A binder for this helical site on a bacterial DUF3791 domain-containing protein had to cover exposed aromatic and aliphatic side chains while satisfying the polar groups among them. All structures and binding outcomes were computed, and none was measured.

Target sequence: MNKETFSFVIYMIHACANKWGKLPSEVYHLLSKADCIDKFLVLHFDVLHTQSTSYIVDDIKEYLEVRGVNL

Starting nanobody (VHH) sequence: QVQLVETGGGLVQPGGSLRLSCAASGFTFSDSDMGWARQVPGKGLEWVSYISTGGLKIYQSSVKGRFTISRDNAKSTVYLQMNSLKPEDTAVYYCARFVFYYDSSGDLEMGIYWGQGTQVTVSS

Here is the predicted structure of the unmutated complex.
């Protein structure tokens, strides 16, 4: 994982934590349940990182809900 | 002044171990997330590990199970224990400080401050 992709993952964990009122560790565990880091954030980095933070946070929420992971 | 000073690098044989230390000063260490990155010769900078203020630890897949990040808030120091070292781990290792803040538009921003680096060489 290169510097840019890893930085994006860290940033998005904190952005989700702020929006959802959760700890970064809780967000990391939720994302891990659905393999969201590798199969969504990293895999689609080139498209996602050009989007607004709020839009990406909502996309992550939808990704988790489709896979049965509730906030 | 914010300072990050890495120590503990050196020459080691494959399969060996090293422990890197990063002494931090000039900021409230316990309030900052920290990490390690490395500059591999002939390649770009890559992330190695991350530790949050709350103890969340994240590793690059190639080092997971071999490297351990930790912090000692009382000593303002972050560590990287590197076991089962491989020639591929040869790099300059940098300590990193993450800073999160809201800009004037209310958007979350992230800044990264880098140390000077310490050389790790894994060679027979």

Numbering was sequential along each chain. In the starting model, binder Asp33 and Tyr50 hydrogen-bonded to target His14, and binder Trp47, Tyr50, Ile58 and Phe98 together covered target Phe6 and Ile10. In CDR3, binder Leu108 and Met110 lay against target Tyr11. Each variant was made from the best binder so far, termed the template, and compared with it.

The p.Leu56Phe variant was predicted to bind the target better. In CDR2, the original leucine had rested against target Ser25 and Tyr28. Phenylalanine kept those contacts and also reached target Ile13 and Pro24, suggesting that its broad, nonpolar ring filled this patch more completely. The variant became the template.

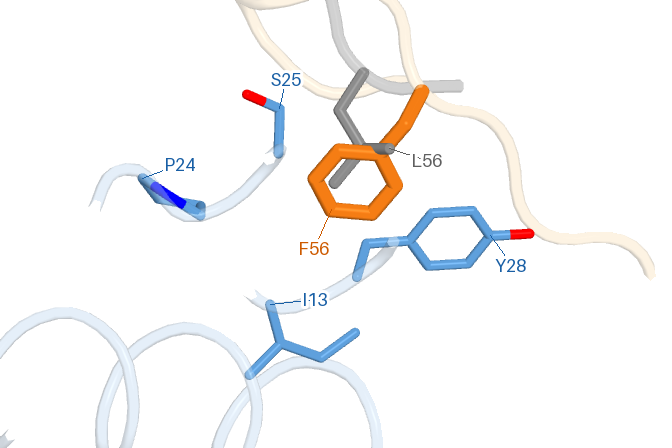
Binder p.Leu56Phe is shown with the old side chain gray, the new one orange, and target Ile13, Pro24, Ser25 and Tyr28 blue. The close-ups each come from a single predicted structure, whose polar contacts are dashed; the text follows the consensus of the predictions, so the two can differ.

The predicted effect of p.Thr53Val on binding was neutral. Neither residue at this CDR2 position made a persistent target contact, so exchanging a hydroxyl for a methyl probably mattered little to the interface. The template was retained.

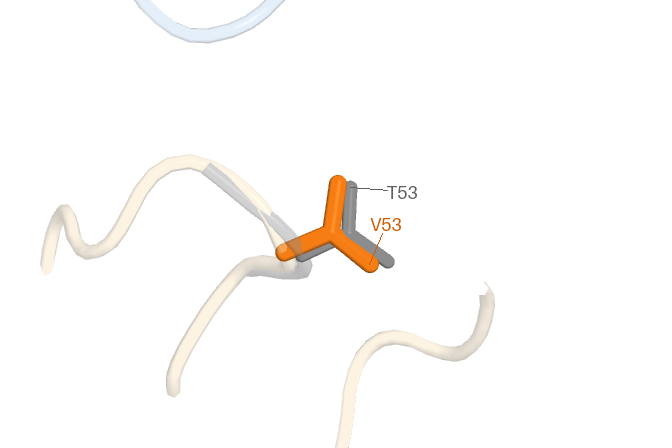
Binder p.Thr53Val is shown, with no target residue close enough to draw.

For p.Lys57Ser/p.Tyr102Leu/p.Asp107Glu, the computed affinity improved. In CDR3, Leu102 gave up the tyrosine's hydrogen bond to target Asn18, while the longer Glu107 began to graze target Tyr11 and Thr53. Binder position 57 remained at the edge of target Tyr28. These contacts did not explain the gain, and all three mutations were carried forward together.

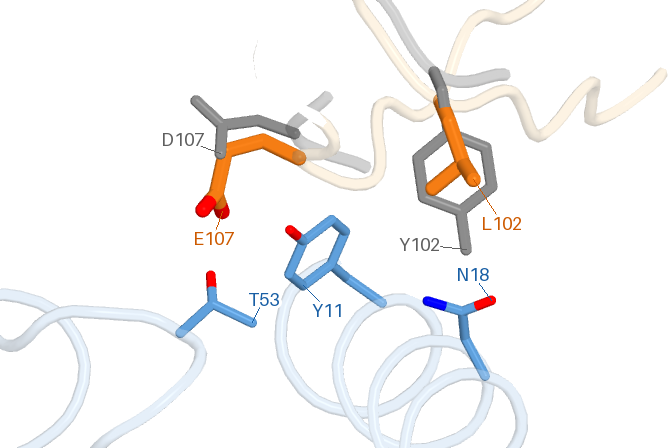
Binder p.Tyr102Leu/p.Asp107Glu is shown with target Tyr11, Asn18 and Thr53.

Modelling indicated that p.Tyr50Leu/p.Ile58Tyr/p.Leu108Lys greatly weakened the interface, and no reliable bound arrangement emerged. Binder Leu50 lacked the hydroxyl for bonding to target His14, Tyr58 added bulk beside target Phe6, and Lys108 put a charge where leucine had covered target Tyr11, His14 and Ala15. Any of these could have contributed, and none was kept.

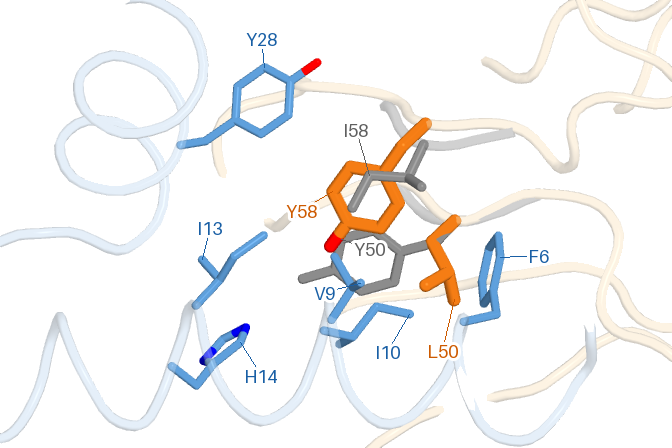
Binder p.Tyr50Leu/p.Ile58Tyr is overlaid on the earlier pose near target Phe6, Ile10, His14 and Tyr28.

When p.Phe56Leu/p.Glu109Leu was introduced, predicted binding weakened sharply. Restoring binder Leu56 removed contact with target Ile13 and Pro24, although binder Ile58 gained contact with target Tyr28. CDR3 position 109 only brushed target Tyr11 with either side chain. Given the earlier single mutation at position 56, loss of the ring was the likely cause. The template stood.

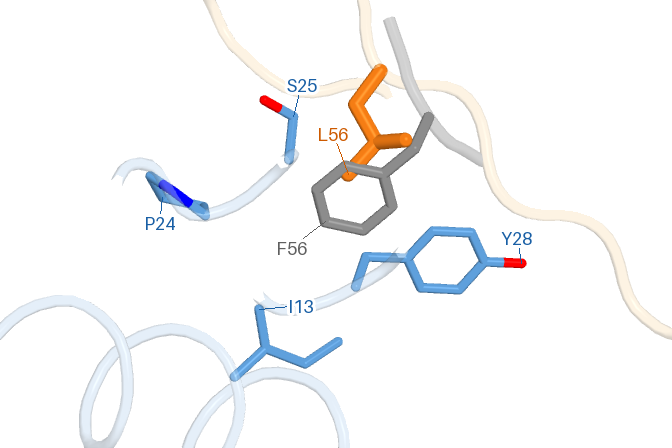
Binder p.Phe56Leu is shown with target Ile13, Pro24, Ser25 and Tyr28.

Following p.Asp33Asn/p.Phe56Lys/p.Ile58Arg, predicted binding was greatly reduced, and the binder could not be placed with confidence. Its hydrogen-bond partner for target His14 lost a negative charge, while cations replaced the hydrophobic residues facing target Ile13 and Phe6. Burying those cations would probably have been costly, but the effects were not separated. The variant was discarded.

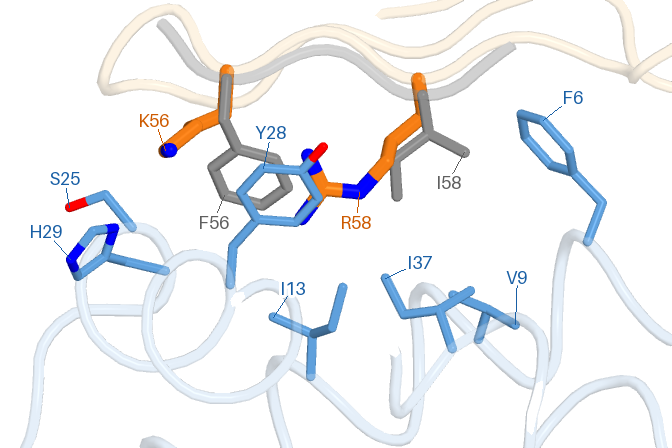
Binder p.Phe56Lys/p.Ile58Arg is overlaid on the earlier pose near target Phe6, Ile13, Ser25 and Tyr28.

The computed effect of p.Gly54Ala/p.Tyr59Gln/p.Phe100Tyr on binding was strongly negative. Binder positions 54 and 59 still skimmed target Ser25 and Phe6, respectively, and binder Tyr100 lay against target His14 as phenylalanine had. The contacts thus offered no explanation, and the template was unchanged.

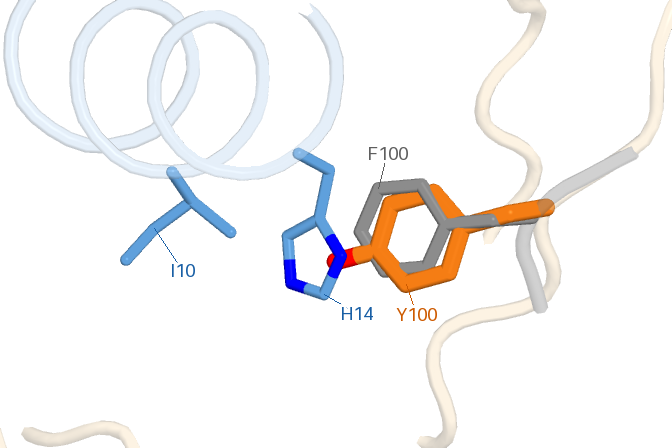
Binder p.Phe100Tyr is shown with target Ile10 and His14.

For p.Met110Asp, the predicted affinity declined steeply. The template's CDR3 methionine had lightly touched target Ser7, Ile10 and Tyr11, whereas aspartate grazed only Tyr11. A short carboxylate probably paid a penalty for shedding water in this partly nonpolar setting, so even light contacts did not mark a position as freely replaceable. Methionine was retained.

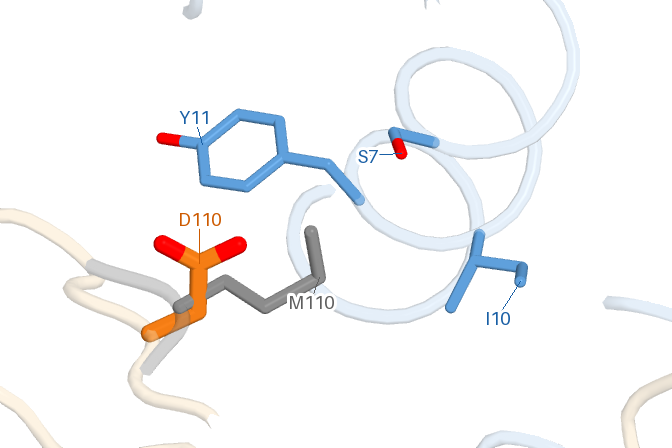
Binder p.Met110Asp is shown with target Ser7, Ile10 and Tyr11.

The p.Tyr50Ser/p.Glu109Ile variant was predicted to bind the target worse. Binder Ser50 still met target Phe6 but lost the contact with Ile10 and the hydrogen bond to His14, while binder Ile109 made no lasting contact. Binder Phe56 also lost its packing against target Ile13, Pro24 and Ser25, suggesting a shift in CDR2. New contacts from binder Ser52 to target Tyr28 and binder Phe100 to target Tyr11 apparently did not compensate, and the template stood.

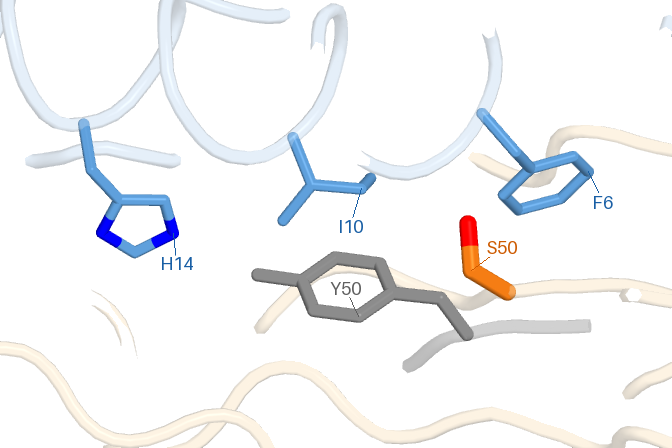
Binder p.Tyr50Ser is shown with target Phe6, Ile10 and His14.

In the model, p.Phe56Trp/p.Phe98His substantially weakened the interface. The larger binder Trp56 reached target Ile10 but left Pro24, and binder Ile58 gained contact with target Tyr28. In CDR3, the more polar His98 lost the phenylalanine's contact with target Ile10 and only brushed Phe6. Either a poorer fit or reduced nonpolar coverage could have been responsible. Neither mutation was kept.

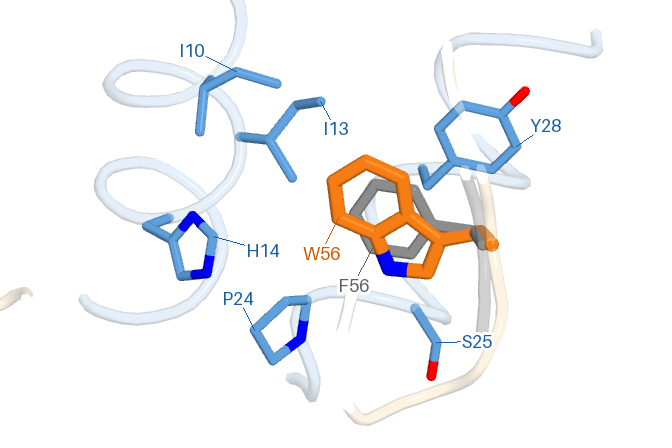
Binder p.Phe56Trp is shown with target Ile10, Ile13, Pro24, Ser25 and Tyr28.

When p.Ser32His/p.Gly54Glu was introduced, predicted binding improved. Binder Gly54 had scarcely reached target Ser25, but glutamate settled against it and hydrogen-bonded to both its backbone and its side chain. A carboxylate suits such neighbouring amide and hydroxyl donors. CDR1 position 32 made no stable contact before or after, although its contribution was not tested separately. Both mutations entered the template.

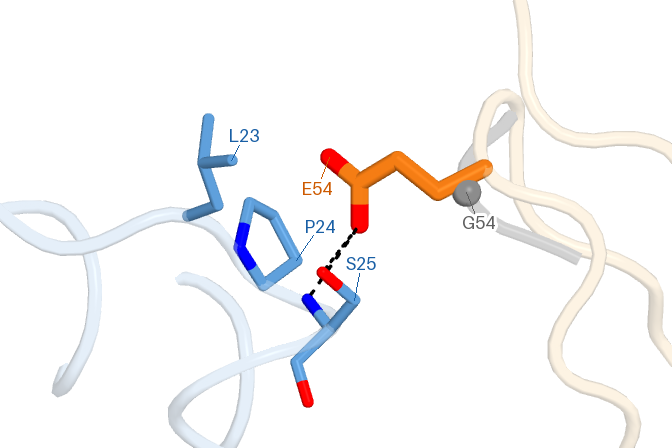
Binder p.Gly54Glu is shown with target Leu23, Pro24 and Ser25.

The modelled effect of p.His32Tyr/p.Glu54Asp on binding was neutral. Binder Asp54 reproduced the glutamate's interactions with target Ser25, and binder Tyr32 remained unengaged. The site appeared to accept a carboxylate on either length of side chain. The template kept His32 and Glu54.

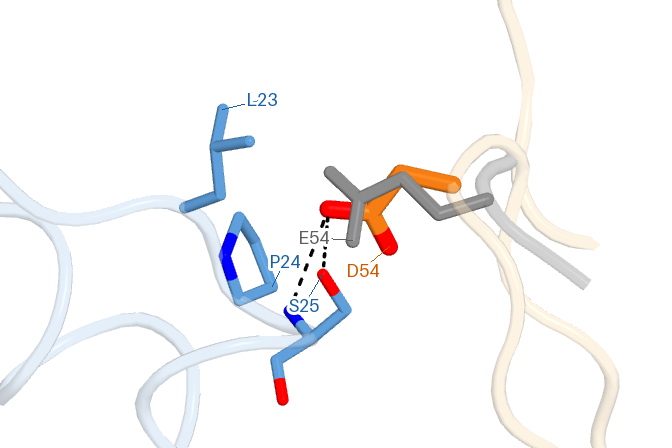
Binder p.Glu54Asp is shown with target Leu23, Pro24 and Ser25.

For p.His32Tyr/p.Gly55Leu/p.Ser57Ala, the predicted affinity held steady. Binder positions 32 and 55 had no consistent target contact, and Ala57 grazed target Tyr28 as serine had. Binder Ile58 and Ser61 gained contacts with target Met1, including a backbone hydrogen bond from Ser61, but a potentially mobile chain end may have offered little stabilization. The mutations were not adopted.

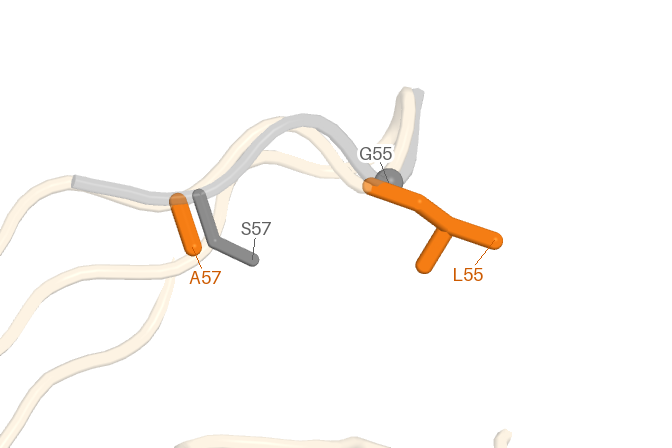
Binder p.Gly55Leu/p.Ser57Ala is shown, with no target residue close enough to draw.

Modelling indicated that p.Asp33Ile/p.Phe56Tyr severely weakened the interface, leaving the bound geometry uncertain. In CDR1, isoleucine could not replace the aspartate's hydrogen bond to target His14. Binder Tyr56 added a hydroxyl to the ring that had met the nonpolar target Ile13 and Pro24. Both were plausible liabilities, and the template was retained.

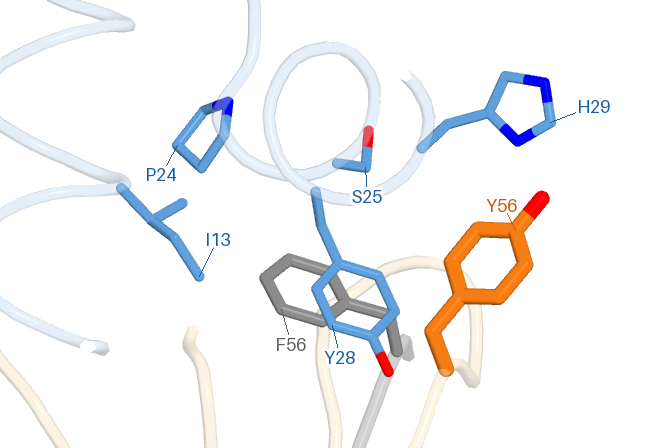
Binder p.Phe56Tyr is shown with target Ile13, Pro24, Ser25, Tyr28 and His29.

When p.Tyr50Phe/p.Phe56Leu/p.Leu108Gly was introduced, computed binding weakened markedly. Binder Phe50 touched target His14 without hydrogen-bonding to it, and binder Leu56 again fell short of target Ile13 and Pro24. Binder Gly108 preserved the backbone hydrogen bond to target Tyr11 but lost the packing against Tyr11, His14 and Ala15. Binder Phe100 and Leu102 now met target Tyr11, and binder Glu107 bonded to the backbone of target Thr53, apparently without offsetting these losses. The variant was set aside.

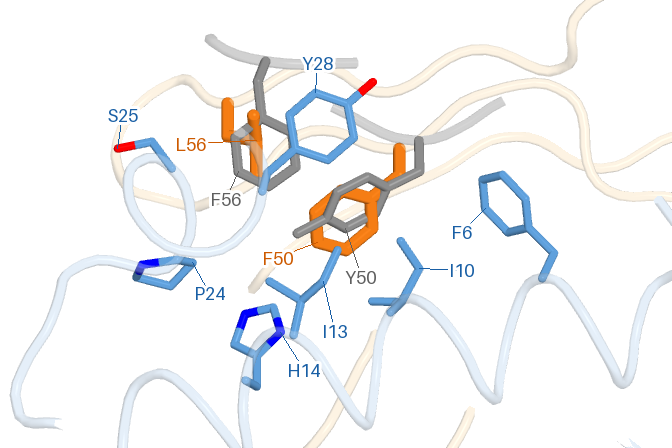
Binder p.Tyr50Phe/p.Phe56Leu is shown with target Phe6, Ile10, Ile13, His14, Pro24 and Tyr28.

Following p.Phe56Glu/p.Phe100His, predicted binding was much reduced, and no dependable complex was obtained. Binder Glu56 placed a charge where a ring had covered target Ile13 and Pro24, while His100 offered target His14 a smaller, more polar partner. Lost hydrophobic packing was a reasonable inference, though neither mutation was isolated. The template stood.

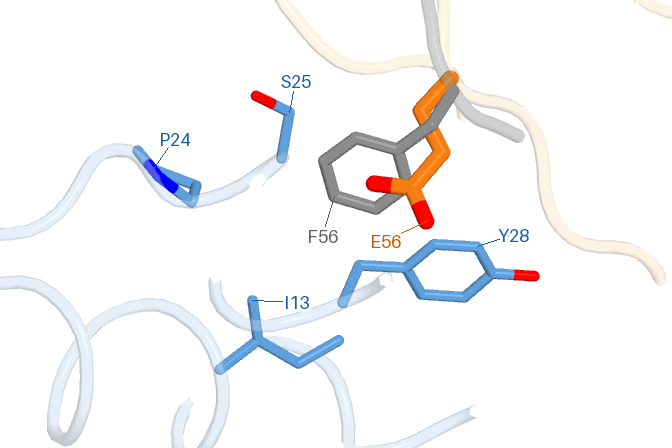
Binder p.Phe56Glu is overlaid on the earlier pose near target Ile13, Pro24, Ser25 and Tyr28.

The p.Glu54Tyr/p.Ser57Phe variant was expected to bind the target worse. Binder Tyr54 still leaned on target Ser25 but no longer hydrogen-bonded to it, and binder Phe57 merely skimmed target Tyr28 despite its size. This was consistent with a preference for a carboxylate at position 54, although Phe57 may also have contributed. Neither mutation was carried forward.

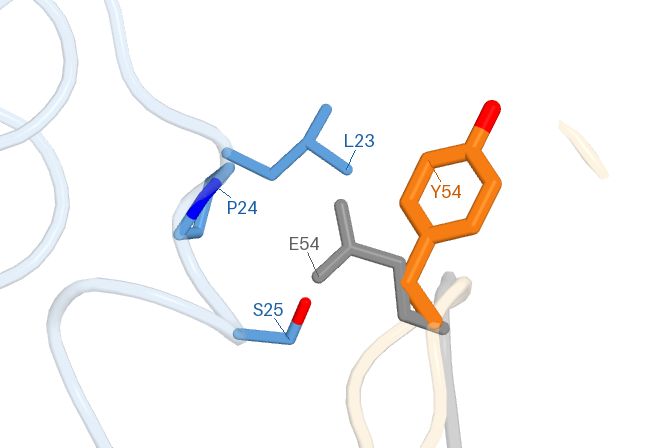
Binder p.Glu54Tyr is shown with target Leu23, Pro24 and Ser25.

The predicted effect of p.Phe56Ser/p.Met110Asn on binding was strongly negative, and the binder's placement was unresolved. In this template, Phe56 had covered the patch around target Ile13, and Met110 had rested against target Ser7 and Tyr11. Smaller, polar replacements probably left both regions poorly covered. The variant was discarded.

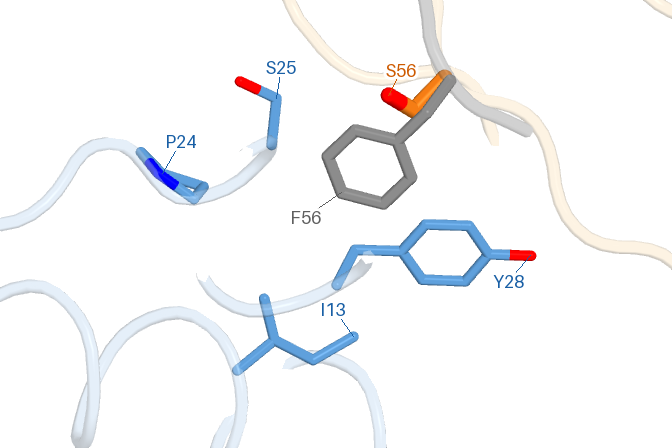
Binder p.Phe56Ser is overlaid on the earlier pose near target Ile13, Pro24, Ser25 and Tyr28.

The best design overall carried p.Ser32His/p.Gly54Glu/p.Leu56Phe/p.Lys57Ser/p.Tyr102Leu/p.Asp107Glu. It was predicted to bind far better than the starting nanobody, and its interface was modelled with confidence.

Final sequence: QVQLVETGGGLVQPGGSLRLSCAASGFTFSDHDMGWARQVPGKGLEWVSYISTEGFSIYQSSVKGRFTISRDNAKSTVYLQMNSLKPEDTAVYYCARFVFYLDSSGELEMGIYWGQGTQVTVSS

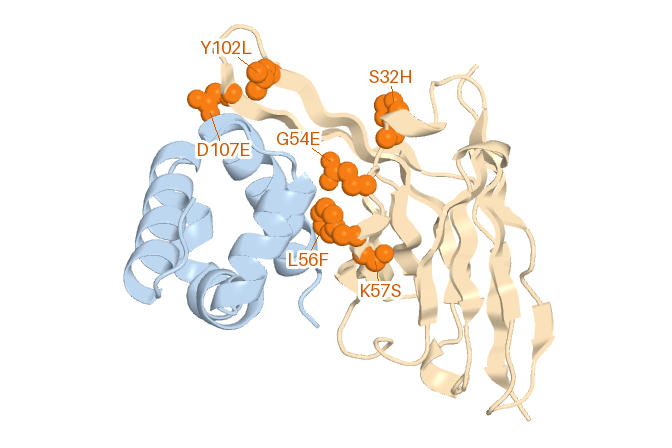
The final complex is shown with the target pale blue, the binder pale orange, and side chains that differ from the start as orange spheres.

Overall, the predictions favored nonpolar packing supported by well-placed hydrogen bonds. The clearest preference was for phenylalanine at binder position 56, against target Ile13, Pro24, Ser25 and Tyr28, and the leading designs paired it with glutamate or aspartate at position 54 for target Ser25. They kept binder Asp33 and Tyr50 as hydrogen-bond partners for target His14, with binder Phe100 alongside. Hydrophobic binder Trp47, Ile58 and Phe98 covered target Phe6 and Ile10, while binder Leu108 and Met110 covered target Tyr11.

The predictions disfavored leucine at binder position 56 and aspartate at 110. On the less direct evidence of combined mutations, they also argued against polar or larger residues at 56, charges at 58 and 108, more polar rings at 98 and 100, and loss of the hydrogen bonds to target His14 or Ser25. Binder positions 32, 53 and 55 tolerated the substitutions tried.